Researcher: The binder covers a mostly helical surface of a thymidylate kinase-like domain-containing protein from the Parcubacteria group. It is an antibody Fv, numbered sequentially along each chain.

Target: MLIVIDGIDGTGKTTQTEYLIKNLKKAGYAVETLDFPHYQNFFGQMVRQYLAGEFGNIDQVDPHLATMLYALDRWQTKNKIQKWLKQKKVVVLARYTTANLIHQAIKVPASKRADFQNWIENLEYEILGLPKPDLVVCLYLPARMAYTLITKRGRPKDIHEADIMHLNAAANQALKLCRQHKTWRLLRCHRGNTILSREEVAKQLWRLTAPFI

Starting design: VH: DVQLQESGPSLVKPSQTLSLTCSVTGDSVSSGSWSWIRKFPGNRLEYMGYVSKYGYIDYNPSLKSRISITRDTSKNQYYLDLNSVTTEDTATYYCANYPLAYWGQGTLVTVSA VL: DIVLTQSPATLSVTPGNSVSLSCRASQSEDIEVHWYQQKSHESPRLLIKFTIFLQSGIPSRFSGSGSGTDFTLSINSVETEDFGMYFCQQINDDPYTFGGGTKLEIK

Computed backbone of the complex, before any changes:
Amino acid sequence: MLIVIDGIDGTGKTTQTEYLIKNLKKAGYAVETLDFPHYQNFFGQMVRQYLAGEFGNIDQVDPHLATMLYALDRWQTKNKIQKWLKQKKVVVLARYTTANLIHQAIKVPASKRADFQNWIENLEYEILGLPKPDLVVCLYLPARMAYTLITKRGRPKDIHEADIMHLNAAANQALKLCRQHKTWRLLRCHRGNTILSREEVAKQLWRLTAPFI
Amino acid sequence: DVQLQESGPSLVKPSQTLSLTCSVTGDSVSSGSWSWIRKFPGNRLEYMGYVSKYGYIDYNPSLKSRISITRDTSKNQYYLDLNSVTTEDTATYYCANYPLAYWGQGTLVTVSA
Amino acid sequence: DIVLTQSPATLSVTPGNSVSLSCRASQSEDIEVHWYQQKSHESPRLLIKFTIFLQSGIPSRFSGSGSGTDFTLSINSVETEDFGMYFCQQINDDPYTFGGGTKLEIK
């Protein structure tokens, strides 16, 4: 069983992944997890160099190149993930191929995004042979709420437009992907204008995942 | 401060190509994304398209057969070409950063025989 | 395409009074909007970003609110320099469409 927790920054992906792993272990399941990028590996080191600007300004690097670097980093762990799945373990990832589908795809115009998504999926699942997730849970907040949590200032007077623009594009892409894929589920981390507690989100995450185990 | 300024003809004949230039100062054309918007008589705004910082182009589908947006990073300019114009293309044309708030002053282009 | 419907088309107000301008999106999903002011013979001026954030240099009498598909620009104590056209723009999907505008005029 391969479960992926993804979503935009500010939604608490790491915290919610930890809660889910704890709950799965309490329920008696053997659980494995990995962090991506895996910076100790060769391609994880290439991702670090990309992020440090060694391939030029990050904003100028073609999103196909960035996509390939992240995909190859995951490819280095493919056999380990496949082994765990054959052993009937529950594998929980806090980002996977889903991060490319959200964060790299938004770098191309919306009219070209479907083709870019198809290219990403072909690269990751068909060419590189990475296992497809059985369930993807996207943690969702409206961009203005996610931005507020990241800045911890409520309603800042002087917002950094590039940061909130990125959050908005990523949030919209996650919504679209959840509509396009039967294995993707949206988990709203808010109710109206109220942000849910970590415990409430963890409870909802458990409800979403328990039927698939 | 980022400043944008449109330049080009104020009168274009039907069936010709409307060509406009946007000159950008205070930022590099290669580091941002840049758009064209037009305002028709009667105060209706239409988003026309943009060029991304990566060089990708996207057009409003209603214009996609007639529109071309290009850039020249060495001149710090980007361009609009609108082919086969009619009197319905009479509008004030604005260049602006994508998708936010720096706008040029606008240039009125009249399409008339 | 996401259609934005602004109402009313024209709003007459006496300076000193407060007004609210409406923008409604055709899509039922969460939408973010920008608000612009355009005075005669001027370029559009950004007032509000991402539904609620006031642009630097814009007076605090302007505010944005709303969620889902229903959005409001509020002007407390309208001043004579506030008369002109007001547009909303959705920033969720290409093409980033504008509303039809509301004309704010002196009563």

Modeller: All structures and outcomes here are computed, with no affinity measured. Heavy-chain CDR-H2 lies across the target's Asp59 to Pro63 and Pro109. The light-chain loops meet its Arg144, Arg188 and the helix bearing Ile164, Met165 and Asn168.

Researcher: Is heavy-chain L100I + light-chain D94E enhancing, neutral or detrimental?

Modeller: Predicted neutral, so the starting design stays. Heavy-chain position 100 has no stable contact either way. Light-chain Asp94 rests against the target's Ala110, which the longer Glu only grazes, and light-chain Glu29 loses its salt bridge to target Arg188.

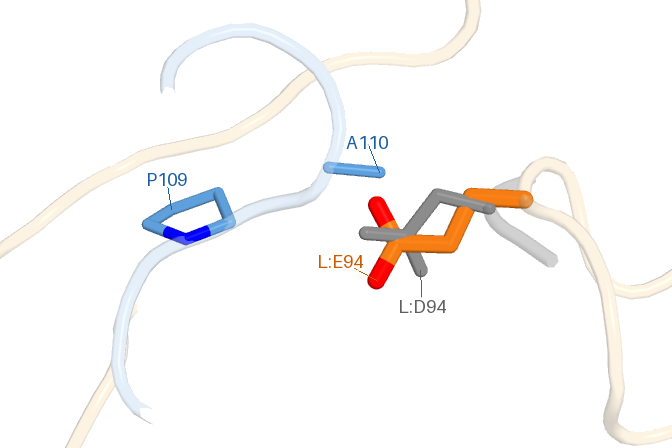
Light-chain D94E near target Pro109 and Ala110, with the old side chain gray, the new one orange and target residues blue. Here and below, any dashes link polar atoms that lie close in one sampled model; the text follows the consensus of the predictions, so the two can differ.

Researcher: Does binding drop with light-chain L54Y + D94T?

Modeller: Yes, predicted binding drops sharply, and the variant is discarded. Light-chain Leu54 has no persistent contact, while Asp94 touches target Ala110. The variant cannot be placed reliably, so contacts don't show which substitution is responsible.

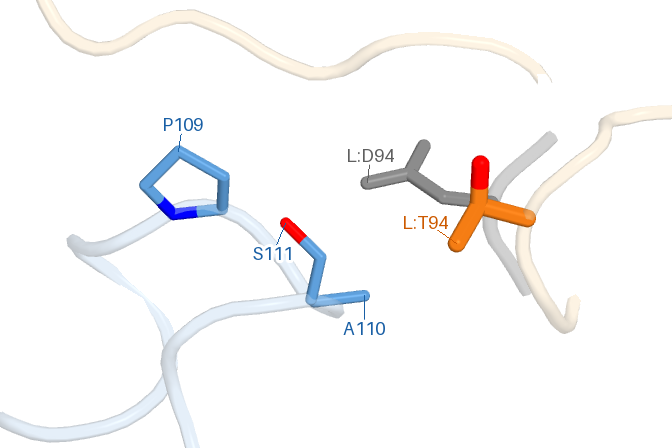
Light-chain D94T beside target Pro109, Ala110 and Ser111.

Researcher: Imagine heavy-chain Y54T + D58Q + light-chain I52F + I91V. How would affinity compare?

Modeller: Much lower predicted affinity, so none is kept. Heavy-chain Tyr54 covers target Asp59, Gln60, Val61 and Pro63, and heavy-chain Asp58 hydrogen-bonds to target Ser111. Light-chain Ile52 and Ile91 meet target Arg144 and Asn168, respectively. Threonine probably cannot replace the broad ring, but with simultaneous changes and an uncertain pose, that is only an inference.

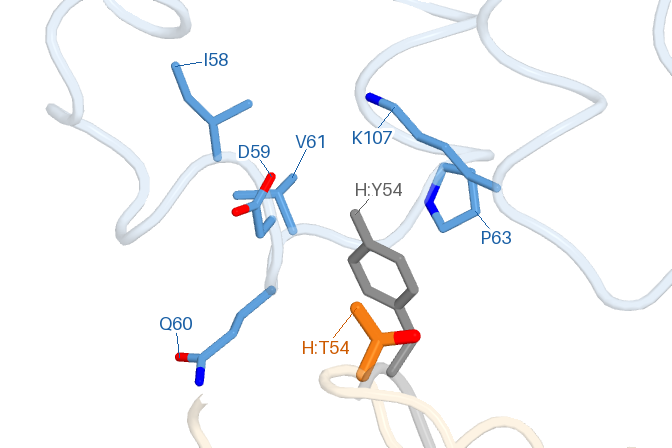
Heavy-chain Y54T by target Asp59, Gln60, Val61 and Pro63.

Researcher: How does heavy-chain I57T + light-chain I91L fare?

Modeller: It probably outperforms the start, and becomes the working design. Heavy-chain Ile57 only brushes target Pro109 and Lys112, whereas Thr57 bonds to Lys112 through its backbone. That may outweigh the losses: light-chain position 91 gives up its backbone hydrogen bond to target Asn168, and light-chain Asp94 loosens from target Ala110.

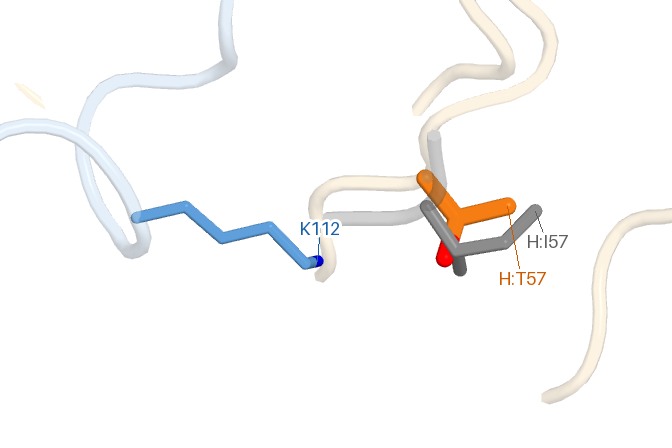
Heavy-chain I57T next to target Lys112.

Researcher: How does heavy-chain Y56E + light-chain E32D alter the interaction?

Modeller: The predicted interaction is greatly diminished, so we discard both. Heavy-chain Glu56 gains a salt bridge to target Lys112 but loses tyrosine's hold on Asp62, Pro63 and Val108. Heavy-chain Tyr54 and Thr57 lose contacts too. The shorter light-chain Asp32 keeps its salt bridge to target Arg144, without the packing or backbone bond. Charge pairing apparently cannot repay so much lost fit.

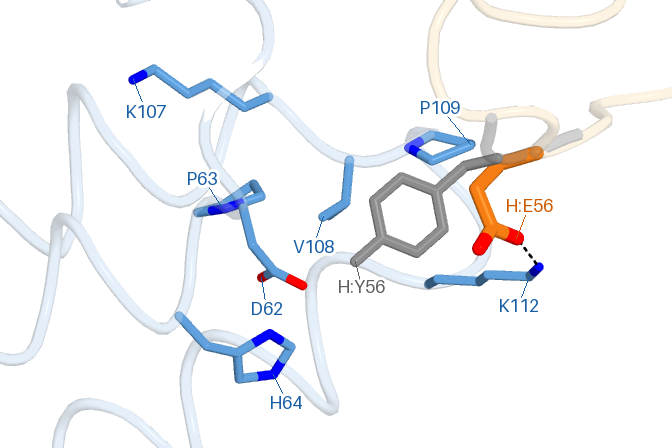
Heavy-chain Y56E among target Asp62, Pro63, Val108, Pro109 and Lys112.

Researcher: Would heavy-chain P99S + light-chain N92Y hurt binding?

Modeller: No, it should help, and both carry forward. Light-chain Asn92 hydrogen-bonds to target Asn168 and Asn172. Tyr92 lies along Asn172 and Lys176, bonds to them through its backbone, and reaches Arg179 with another hydrogen bond. Light-chain Leu91 also gains backbone bonds to the target helix. Heavy-chain Ser99 gives up proline's packing against target Glu161 and Met165, so the tyrosine is the likelier contributor, though it isn't isolated.

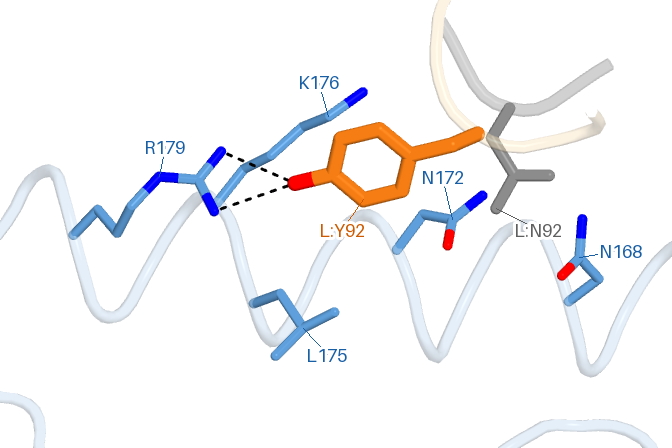
Light-chain N92Y along target Asn168, Asn172, Lys176 and Arg179.

Researcher: How would you classify heavy-chain S52N + A101S + light-chain E29D + D94E?

Modeller: Enhancing, by prediction, and all join the working design. Heavy-chain Asn52 bonds to the backbone of target Lys107, and heavy-chain Ser101 to target Glu161, both from previously idle positions. Light-chain Asp29 preserves the salt bridge Glu29 now makes with target Arg179. Light-chain Glu94 settles against target Ala110 and pairs with Arg113, a bridge absent from the earlier D94E variant. These added polar contacts may share the credit.

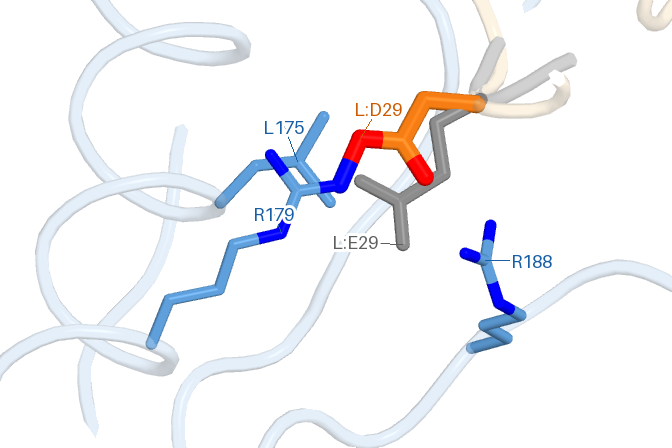
Light-chain E29D near target Leu175, Arg179 and Arg188.

Researcher: Does binding fall with light-chain K49Y + F53L?

Modeller: Yes, it is predicted to fall, so neither stays. Light-chain Lys49, in the framework, just skims target Glu161, while Tyr49 presses against Tyr147, Asp158 and Ile159. Light-chain Leu53 keeps phenylalanine's contact with target Tyr147 but loses Arg144. The pose moves, adding heavy-chain contacts with target Glu161 but weakening those with Ala110 and Met165. The bulky tyrosine may be displacing the binder.

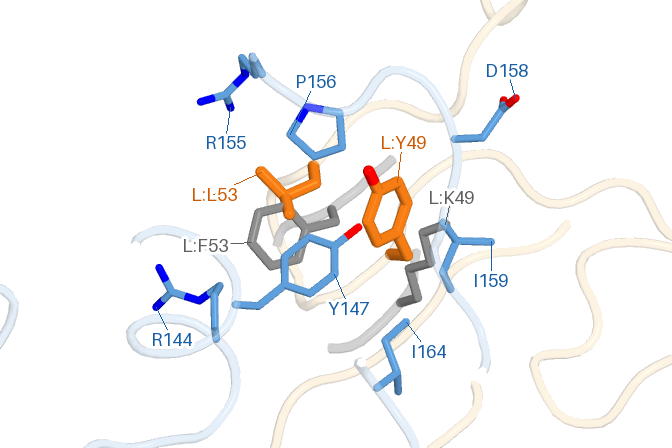
Light-chain K49Y + F53L around target Arg144, Tyr147, Asp158 and Ile159.

Researcher: Suppose the working design differs only by light-chain I31P + F50L. What happens to affinity?

Modeller: Higher predicted affinity, and we keep both. Light-chain Leu50 trades phenylalanine's contact with target Met165 for Ala143 and Arg144, retaining Ile164 and Asn168. Light-chain Lys49, Gln55 and Tyr96 now reach target Ile164, Glu161 and Met165, respectively, suggesting that the smaller side chain allows closer seating. Light-chain Pro31 loses isoleucine's faint touch on target Arg144, but could help by stiffening its loop.

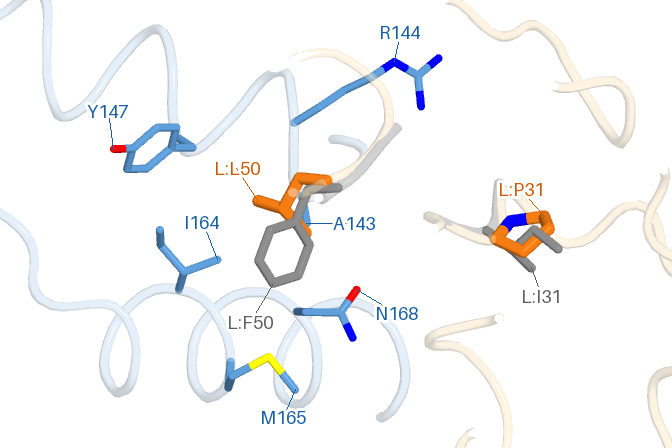
Light-chain F50L + I31P near target Ala143, Arg144, Ile164 and Asn168.

Researcher: How does heavy-chain S101R + light-chain E32Q measure up?

Modeller: It probably matches the working design, which stands. Heavy-chain Arg101 replaces serine's hydrogen bond to target Glu161 with a salt bridge and packing. Neutral light-chain Gln32 still touches target Arg144 but loses the salt bridge and the bonds to the Ala143 and Arg144 backbone. Gain and loss may cancel.

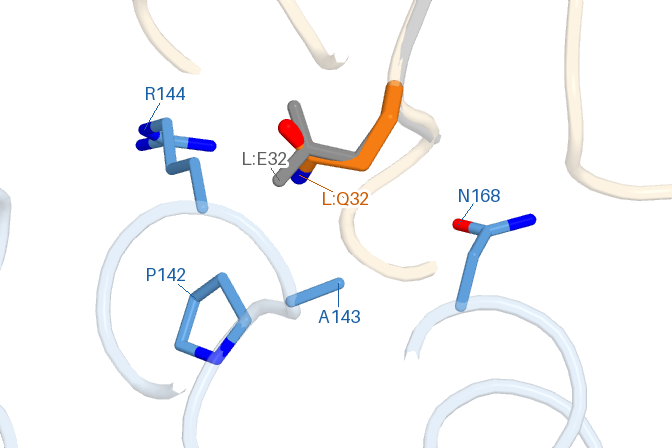
Light-chain E32Q beside target Ala143 and Arg144.

Researcher: What does heavy-chain Y98R + light-chain K49R + Y92D + E94D do to the interaction?

Modeller: The modelled interaction is diminished, and none is kept. Heavy-chain Arg98 largely loses tyrosine's contact with target Met165, while light-chain Arg49 still meets target Ile164. Light-chain Asp92 retains only a backbone bond to target Asn172, and light-chain Asp94 no longer reaches target Arg113. Light-chain Asp93 also loses its bridge to target Lys176. The losses plausibly add up.

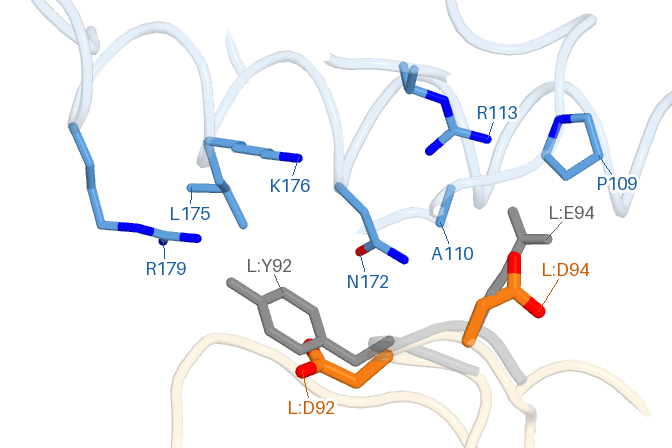
Light-chain Y92D + E94D with target Ala110, Arg113, Asn172, Lys176 and Arg179.

Researcher: Would heavy-chain S99R + light-chain K49I hurt?

Modeller: No, likely no real effect, so the working design stays. Heavy-chain Arg99 turns serine's hydrogen bond with target Glu161 into a salt bridge, keeps Met165 and adds Ile164. Light-chain Ile49 touches target Ile164 as lysine does. Light-chain Gln55 loses its bond to target Glu161, so that carboxylate may simply be swapping partners.

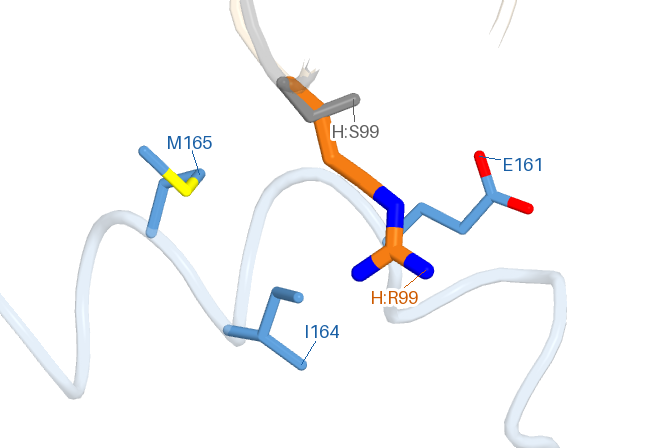
Heavy-chain S99R against target Glu161, Ile164 and Met165.

Researcher: Is light-chain F53Q + Y92E enhancing, neutral or detrimental?

Modeller: Neutral in the prediction, and not carried forward. Light-chain Gln53 stays against target Tyr147 and swaps packing on Arg144 for hydrogen bonds to its backbone and Thr148. Light-chain Glu92 loses target Lys176 and Arg179, while light-chain Asp30 gains a bridge to target Arg144. The new polar contacts may compensate, so light-chain Tyr92 is not indispensable.

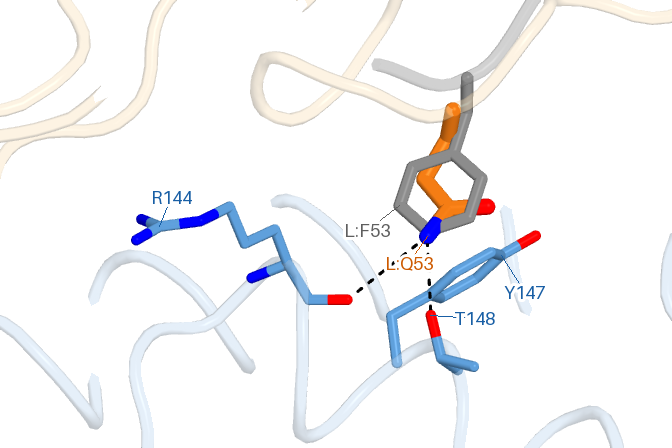
Light-chain F53Q by target Arg144, Tyr147 and Thr148.

Researcher: Does binding drop with light-chain D30S + T51Q?

Modeller: No, predicted binding holds steady, and we keep the working design. Light-chain Ser30 forfeits aspartate's hydrogen bond to target Tyr140 and salt bridge to Arg188. The longer light-chain Gln51 rests against target Arg144, which threonine only brushes. Either that compensates or the lost bonds contribute little.

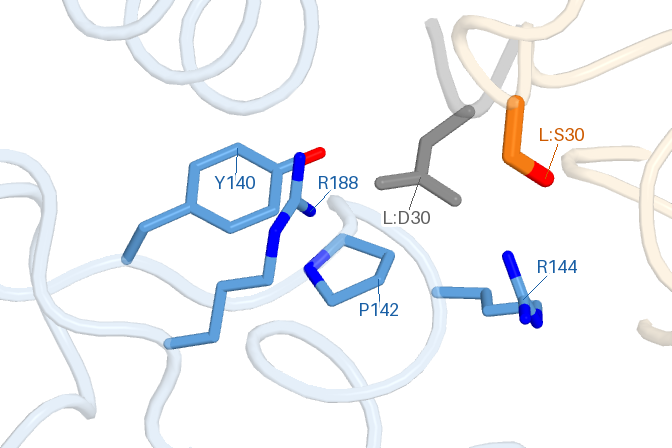
Light-chain D30S near target Tyr140, Arg144 and Arg188.

Researcher: Picture heavy-chain Y50M + light-chain L91T. How would affinity compare?

Modeller: Lower predicted affinity, so both are dropped. Light-chain Thr91 keeps the backbone bonds to target Asn168 and Asn172 and adds a side-chain bond to Asn168. But heavy-chain Met50 loses the ring's contact with target Pro109, and heavy-chain Ser30, Thr57 and Asp58 lose hydrogen bonds. This suggests, without isolating it, that the tyrosine steadies the heavy-chain side.

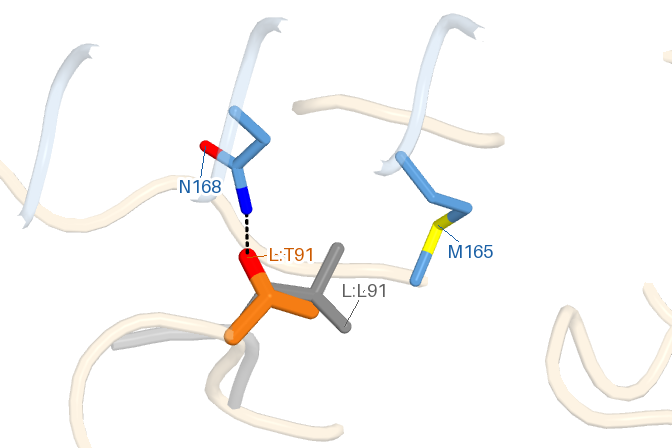
Light-chain L91T beside target Met165 and Asn168.

Researcher: Which design is best overall?

Modeller: The one carrying heavy-chain S52N + I57T + P99S + A101S and light-chain E29D + I31P + F50L + I91L + N92Y + D94E. Its interface is confidently modelled, and its predicted binding is far better than the start's.

Final design: VH: DVQLQESGPSLVKPSQTLSLTCSVTGDSVSSGSWSWIRKFPGNRLEYMGYVNKYGYTDYNPSLKSRISITRDTSKNQYYLDLNSVTTEDTATYYCANYSLSYWGQGTLVTVSA VL: DIVLTQSPATLSVTPGNSVSLSCRASQSDDPEVHWYQQKSHESPRLLIKLTIFLQSGIPSRFSGSGSGTDFTLSINSVETEDFGMYFCQQLYDEPYTFGGGTKLEIK

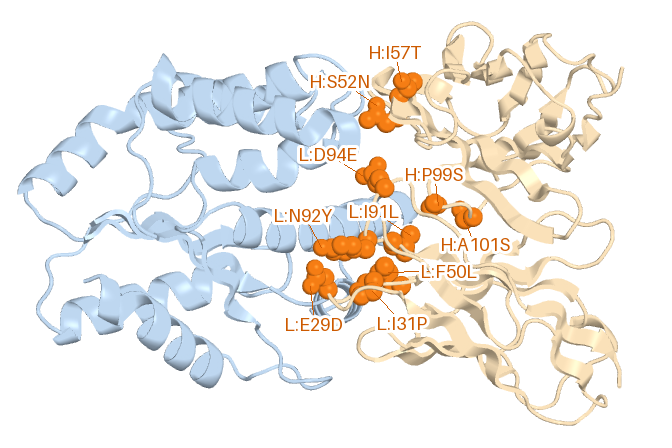
The whole final complex, with the target pale blue, the binder pale orange and side chains that differ from the start as orange spheres.

Researcher: What does this target want from a binder?

Modeller: The predictions favor tyrosines at heavy-chain 50, 54 and 56, covering the target's Asp59 to Pro63 and Pro109. They favor hydrogen-bond donors at heavy-chain 99 and 101 for target Glu161, and leucine at light-chain 50 between target Arg144 and Ile164. Light-chain 91 and 92 hold target Asn168 and Asn172 through their backbones, with Tyr92 extending to Lys176 and Arg179. Acids at light-chain 29, 32, 93 and 94 complement the target's basic residues, with glutamate's reach preferred at 32 and 94.

Substitutions come in groups, so these preferences are inferred. The predictions argue against removing those heavy-chain rings, against combining light-chain Tyr49 with Leu53, and against trading broad packing for a lone salt bridge.